# Tuning a minibinder against an IS200-like transposase domain

The target, a transposase IS200-like domain-containing protein from a Planctomycetota bacterium: MRYSDPLGYMFTVTTYGNWLHGDERGSHGRKGPIRFHPPNFRLRRWEESKLKHPPMVLNAAQRAVAREAIERECGHRGYTLRALNVRTNHFHAVILTKAPPERVLNGIKAWATRALREARLTGNEQSVWTKGGSRHWLWTEEDVHDACLYVNEGQGVDLPEG

The starting 64-residue minibinder: MTEEEVEKAMKIIREGMNEYLGYDDFDDDDDDDDNNESYKIYKKIYKIFMSMLKLLEKLMEALQ

Folding the sequences together gives this model.
Amino acid sequence: MRYSDPLGYMFTVTTYGNWLHGDERGSHGRKGPIRFHPPNFRLRRWEESKLKHPPMVLNAAQRAVAREAIERECGHRGYTLRALNVRTNHFHAVILTKAPPERVLNGIKAWATRALREARLTGNEQSVWTKGGSRHWLWTEEDVHDACLYVNEGQGVDLPEG
Amino acid sequence: MTEEEVEKAMKIIREGMNEYLGYDDFDDDDDDDDNNESYKIYKKIYKIFMSMLKLLEKLMEALQ
Repeated sequence: MRYSDPLGYMFTVTTYGNWLHGDERGSHGRKGPIRFHPPNFRLRRWEESKLKHPPMVLNAAQRAVAREAIERECGHRGYTLRALNVRTNHFHAVILTKAPPERVLNGIKAWATRALREARLTGNEQSVWTKGGSRHWLWTEEDVHDACLYVNEGQGVDLPEG
Repeated sequence: MTEEEVEKAMKIIREGMNEYLGYDDFDDDDDDDDNNESYKIYKKIYKIFMSMLKLLEKLMEALQ
């Protein structure tokens, strides 16, 4: 726990054509993440006008399929999925593993996309998720607990069941 | 350095990782990763943070 190995991560991923504002960064980081690309919302809306496909907004069936795919990927890889909330324009996940965060994030995004295409809920050329995503290293059990509360409370009525 | 000082330094580095490396929008599937200067900088910074954590981990082990 005290070593250089985190317990896991909190991920936030937006759907294609929809970008999370910095105000949605949550409680950690305080100053916001460093970005290698401009984080300007007006610039992001201008970039939206250049999209090859319409912005992705997930309906109930799409959210259910995406959730199941992420749960299945975590099961196959042996990741402990502590919290998951899939919304119309993003998802949050708390995943415990020693695997590198890029591998975890890319895997769950890829399998969610594949599942949606296999269910014919999106076209094979339609991007589902933005490139990359947000990750937040969770170093202690307190960090994990706080992240789970954030994912569950930040998404409405899904409160933790003791 | 004392164990307390090492733990404090680790905390600072961990918080820095979340603050400075917590988001990316790089194209993970694109060959442009080799040509993306922002991605190269991100990876260098990540390596620096991990090296500092590893050094502090070794110091903690030596203090045990």

The binder has two helices joined by an acidic loop. The helices meet the target's Tyr3, Ser4, Trp137 and Trp139, while the loop runs along target residues Gly132 to Arg135. Every structure and outcome here is computed, not measured. Substitutions are always in the binder, and each variant is built on and compared with the running best.

## 1. What does p.Met50Phe do?

Result: Predicted binding is essentially unchanged. In the second helix, methionine only grazes target Ser4, whereas phenylalanine rests against target Trp139. The binder shifts and its Tyr42 loses a hydrogen bond to target Arg135, perhaps offsetting the aromatic contact. Met50 stays.

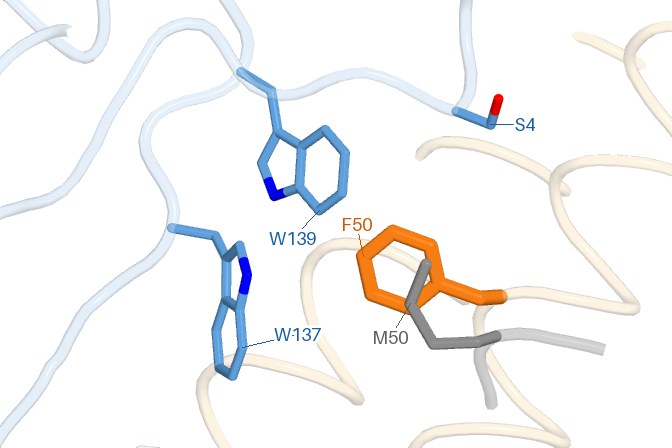
Position 50 in p.Met50Phe (old side chain gray, new orange), with target Ser4, Trp137 and Trp139 (blue). Only one of the repeated predictions is pictured each time, with dashes for its possible hydrogen bonds; the text follows the consensus of the predictions, so the two can differ.

## 2. How does p.Glu57Met fare?

Result: It scores far below the running best and is dropped. Glu57, in the second helix, lies against target Tyr3 and hydrogen-bonds to Ser4. With methionine, the model finds no reliable placement for the binder, suggesting that this polar anchor matters.

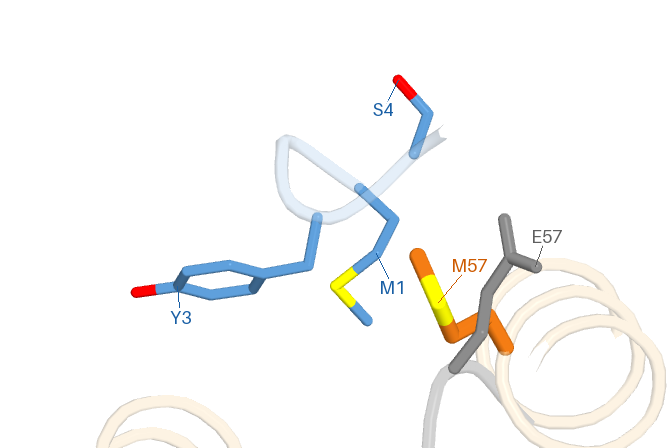
p.Glu57Met beside target Tyr3 and Ser4.

## 3. What happens with p.Asp24Thr?

Result: Predicted binding is stronger, and this becomes the running best. The loop residue keeps its backbone hydrogen bond to target Gly133, but trades a salt bridge with target Arg135 for a hydrogen bond and packing.

As the binder moves, its Asp27 reaches target Lys109 and the Gly132 backbone, and its Asp30 meets target Lys131, although its Asn18 packs less against Trp137. Neutral, branched threonine may seat the acidic loop better.

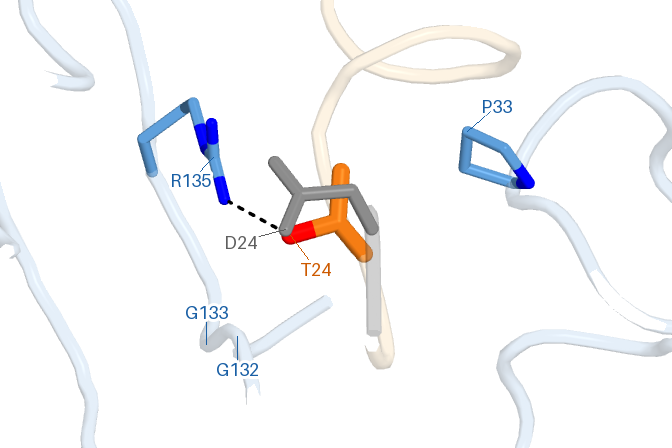
p.Asp24Thr with target Gly132, Gly133 and Arg135.

## 4. What follows from p.Asp25Gly?

Result: The substitution is predicted to weaken binding, so Asp25 stays. Either residue only brushes target Lys131 and Gly132, leaving no direct contact to explain the drop. The binder shifts, and glycine may loosen the loop or remove useful charge near a basic surface.

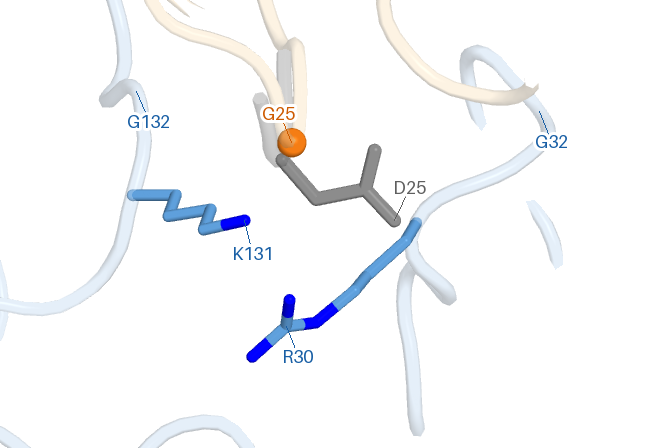
p.Asp25Gly near target Lys131 and Gly132.

## 5. Does p.Ile45Thr make a difference?

Result: It is predicted to be harmless, but is not adopted. Neither residue at this second-helix position touches the target consistently. Binder Asp30 slips off target Lys131 at no apparent cost.

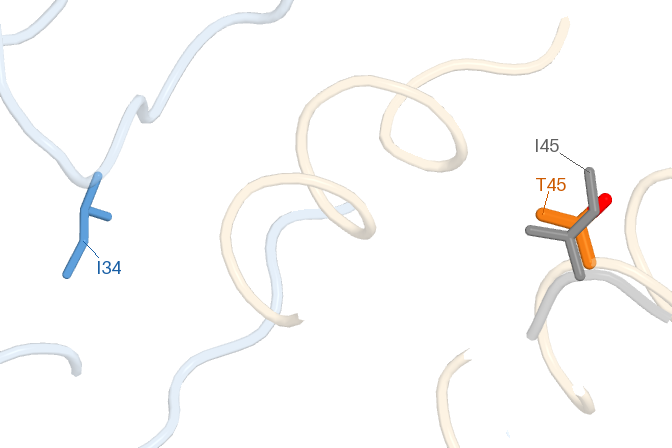
p.Ile45Thr near target Ile34.

## 6. What is the effect of p.Arg14Trp?

Result: The variant scores level with the running best, and Arg14 stays. Both first-helix residues hydrogen-bond to the target's Tyr3 backbone and lie against Trp139. Tryptophan adds packing on target Tyr3 and Thr140, while binder Thr24 loses its packing on Arg135. Arginine's charge seems dispensable.

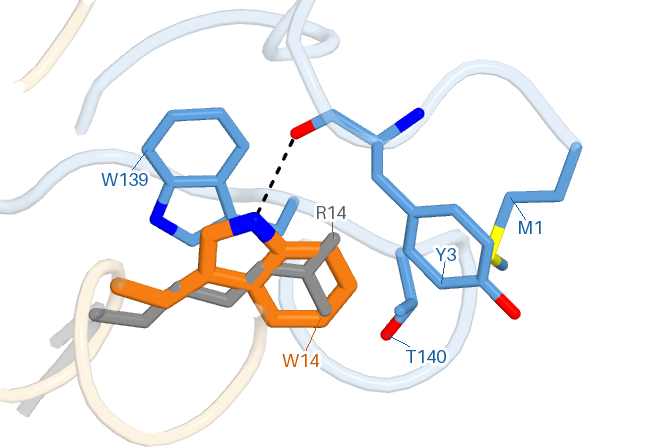
p.Arg14Trp with target Tyr3, Trp139 and Thr140.

## 7. How does p.Tyr23Trp compare?

Result: It is less likely to bind, by the model, and is discarded. Both rings sit on target Gly133 and Ser134. Binder Asp30 loses touch with target Lys131, but that cost nothing in variant 5. Tryptophan may simply fit this loop position less well.

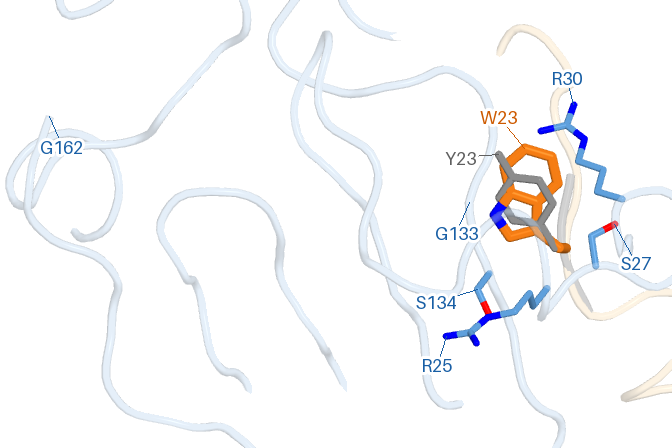
p.Tyr23Trp against target Gly133 and Ser134.

## 8. What comes of p.Tyr20Ile?

Result: Predicted binding holds steady, and Tyr20 remains. Neither side chain at this first-helix position makes lasting contact with the target. A new contact between binder Asp28 and target Glu102 brings no evident benefit.

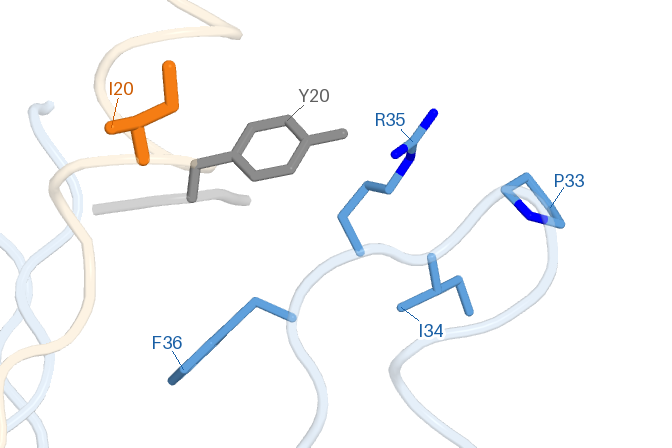
p.Tyr20Ile near target Pro33, Ile34, Arg35 and Phe36.

## 9. Does p.Glu19Gln change anything?

Result: It scores about the same and is set aside. Glutamate, in the first helix, has no stable partner on the target. Neutral glutamine merely skims target His37, Pro38 and Pro39 as the binder shifts, so the charge appears unimportant.

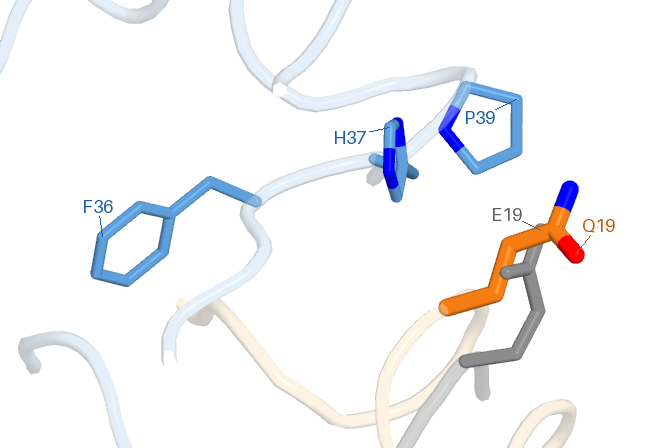
p.Glu19Gln near target Phe36, His37 and Pro39.

## 10. Where does p.Ser38Ala lead?

Result: The substitution is predicted to be helpful and joins the running best. Serine makes no persistent target contact, and alanine only just reaches target Arg35 and Phe36. The binder resettles, however, bringing its Ile45 onto target Phe36 and its Arg14 onto Tyr3. Alanine favors helices, so the gain may come from steadying the second helix.

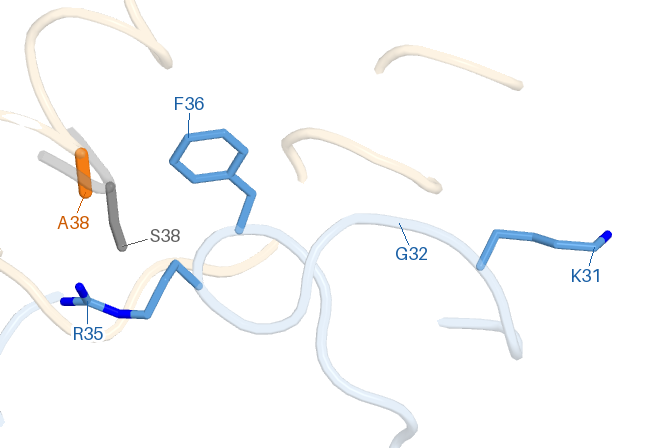
p.Ser38Ala near target Arg35 and Phe36.

## 11. What about p.Ile45Lys?

Result: Predicted binding barely moves, and Ile45 stays. Lysine gives up isoleucine's new contact with target Phe36 and finds no replacement. That contact is therefore unlikely to explain the previous gain alone.

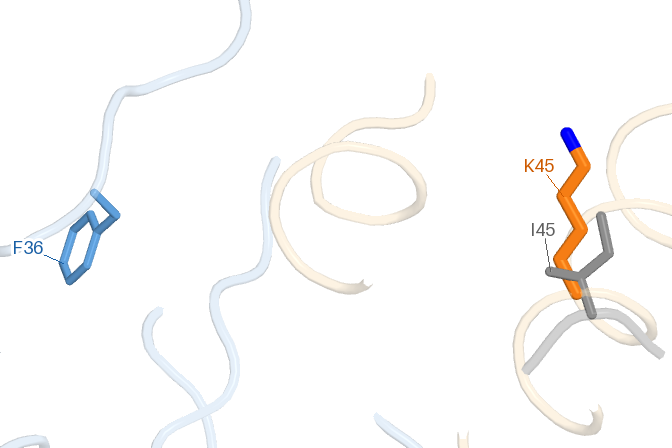
p.Ile45Lys beside target Phe36.

## 12. What does p.Met10Ile/p.Met17Ile/p.Tyr20Glu/p.Asp28Glu do?

Result: The combination scores above the running best and replaces it. In the first helix, Ile10 keeps methionine's contact with target Tyr3, and Ile17 keeps those with Trp137 and Trp139. Tyr20, by now resting on target Lys31, becomes a glutamate that grazes Ile34. In the loop, Glu28 loses aspartate's hydrogen bond to target Asn106.

Elsewhere, binder Asn18, Met50 and Glu57 gain packing on target Trp137, Ser4 and Arg2, respectively. The less flexible isoleucines may fit the aromatic surface better, but no single substitution can be credited.

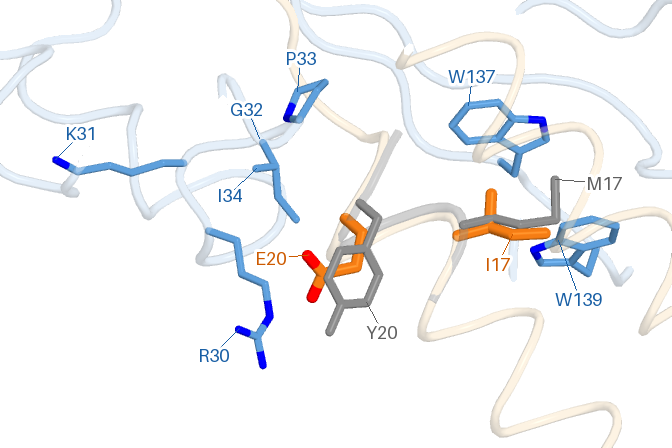
p.Tyr20Glu and p.Met17Ile with target Lys31, Ile34, Trp137 and Trp139.

## 13. How does p.Ile17His fare?

Result: It is predicted to be very harmful, so Ile17 stays. Isoleucine nestles against target Trp137 and Trp139, whereas histidine leaves the model unsure where the binder sits. Since methionine also fits here, this patch probably needs a nonpolar partner.

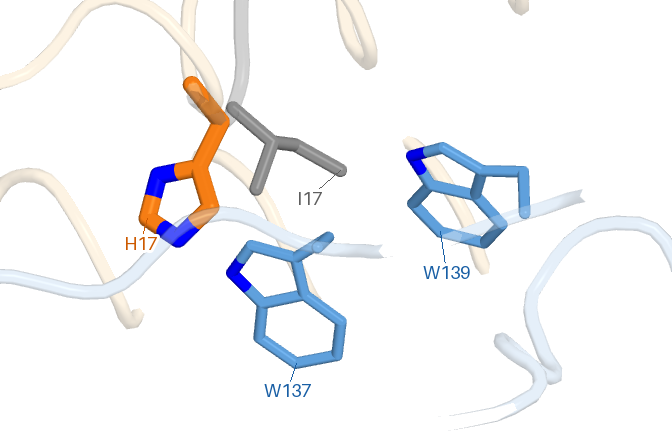
p.Ile17His with target Trp137 and Trp139.

## 14. What happens with p.Arg14Lys/p.Asp25Gly/p.Glu28Ile/p.Asn35Asp?

Result: Predicted binding is weaker, and the set is dropped. Lys14 keeps the hydrogen bond to target Tyr3 but no longer packs against it. Gly25 forfeits the salt bridge that aspartate now makes with target Arg35. Ile28 gains packing on target Glu102, Arg103 and Asn106, while binder Asp35 swaps a hydrogen bond to target Arg35 for salt bridges to Arg44 and Lys131.

Binder Glu57 also loses its salt bridge to target Arg2. Gly25 is a suspect after variant 4, but the effects cannot be separated.

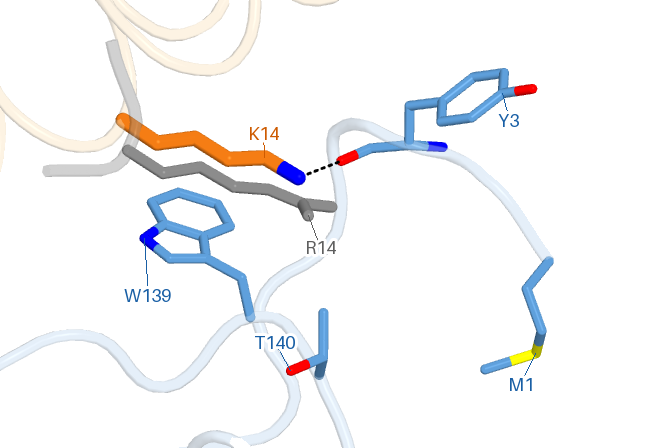
p.Arg14Lys with target Tyr3, Trp139 and Thr140.

## 15. What is the effect of p.Thr24Asp?

Result: This reversal is predicted to weaken binding sharply, and Thr24 stays. Aspartate restores the salt bridge to target Arg135, but the binder shifts: its Tyr23 leaves target Gly133 and its Asp27 loses Lys109. Mirroring variant 3, this suggests that the whole loop's seating outweighs a single charge pair.

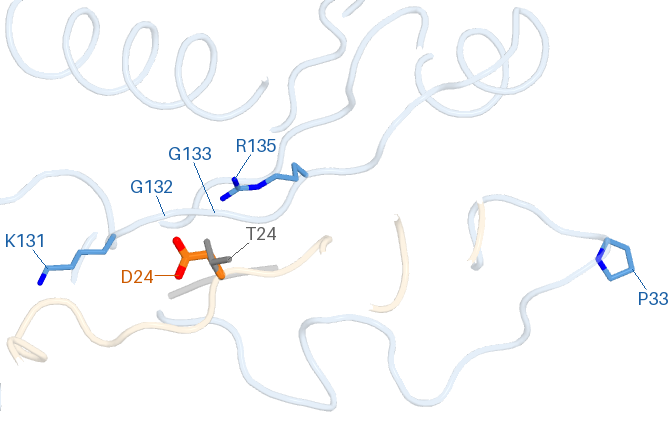
p.Thr24Asp with target Gly133 and Arg135.

## 16. How does p.Leu53His compare?

Result: It is predicted to be harmless, though Leu53 is retained. Both second-helix residues contact target Ser4 and Trp139. Binder Met50 moves from Ser4 to Trp137, and binder Ile10 and Arg14 lose packing on Tyr3. Position 53 accepts histidine far better than position 17, perhaps because it is more exposed.

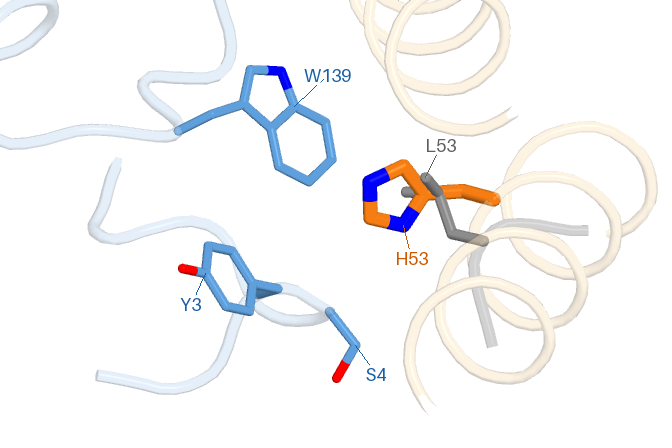
p.Leu53His with target Tyr3, Ser4 and Trp139.

## 17. What comes of p.Arg14Met/p.Asn18Leu/p.Asp27Gln/p.Ile41Met?

Result: The variant is much less likely to bind, by the model, and is discarded. No dependable complex emerges. In the running best, Arg14 and Asn18 hydrogen-bond to the target backbone at Tyr3 and Trp137, Asp27 pairs with target Lys109, and Ile41 touches target Phe36. Methionine and leucine side chains cannot supply those hydrogen bonds, nor glutamine the charge, but the culprit is unresolved.

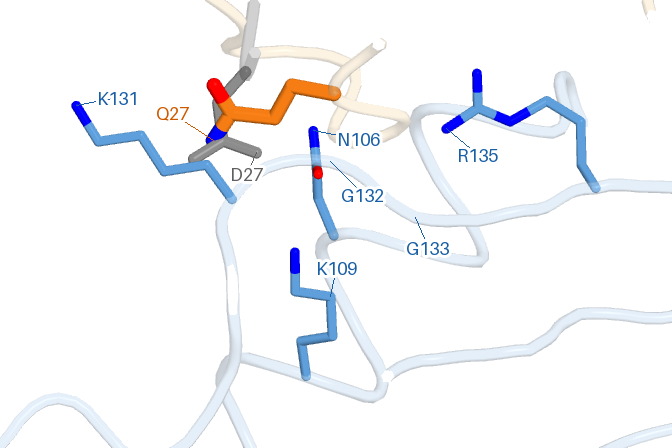
p.Asp27Gln, laid onto the earlier design's pose, with target Lys109, Lys131 and Gly132.

## 18. Where does p.Ile10Met/p.Asn18Glu/p.Glu19Asp/p.Thr24Asp lead?

Result: It scores far below the running best, lacks a trustworthy pose, and is dropped. Ile10 had contacted target Tyr3, while Glu19 had no steady partner. Glu18 replaces the amide bonded to the target's Trp137 backbone with a charged group, and Asp24 repeats a substitution already predicted to be very harmful alone. Their shares are unknown.

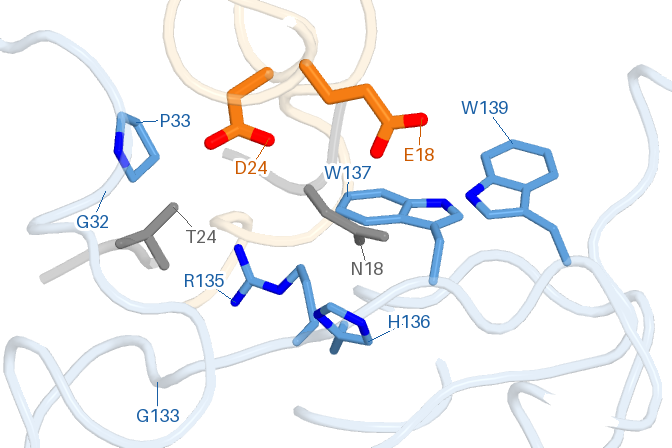
p.Thr24Asp and p.Asn18Glu, laid onto the earlier design's pose, with target Gly133, Arg135, His136 and Trp137.

## What this target wants

The best design overall is variant 12, carrying p.Met10Ile/p.Met17Ile/p.Tyr20Glu/p.Asp24Thr/p.Asp28Glu/p.Ser38Ala. It scores far above the start, with a confidently modelled interface.

Its sequence: MTEEEVEKAIKIIREGINEELGYTDFDEDDDDDDNNEAYKIYKKIYKIFMSMLKLLEKLMEALQ

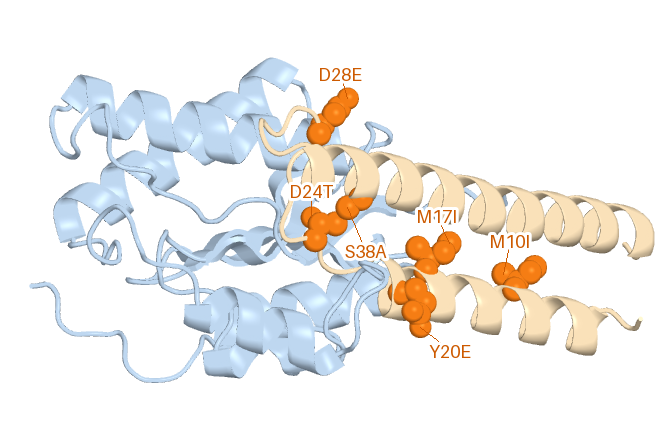
The final complex, with the target pale blue, the binder pale orange and side chains that differ from the start as orange spheres.

The predictions favor covering target Trp137 and Trp139 with nonpolar side chains, notably binder Ile17, supported by Leu21 and Tyr46. They favor binder Glu57 as a polar anchor for target Arg2, Tyr3 and Ser4. Arginine or tryptophan at binder position 14 can bond to the Tyr3 backbone, and Asn18 looks worth keeping, though it was never changed alone.

Along target Gly133 to Arg135, the model prefers binder Tyr23 and neutral Thr24, followed by acidic residues facing target Arg35, Lys109 and Lys131. Alanine suits binder position 38, while positions 19, 45, 50 and 53 tolerate the single changes tried.

The substitutions to avoid, on these predictions, are His17, Asp24 and Met57 above all, then Trp23 and Gly25.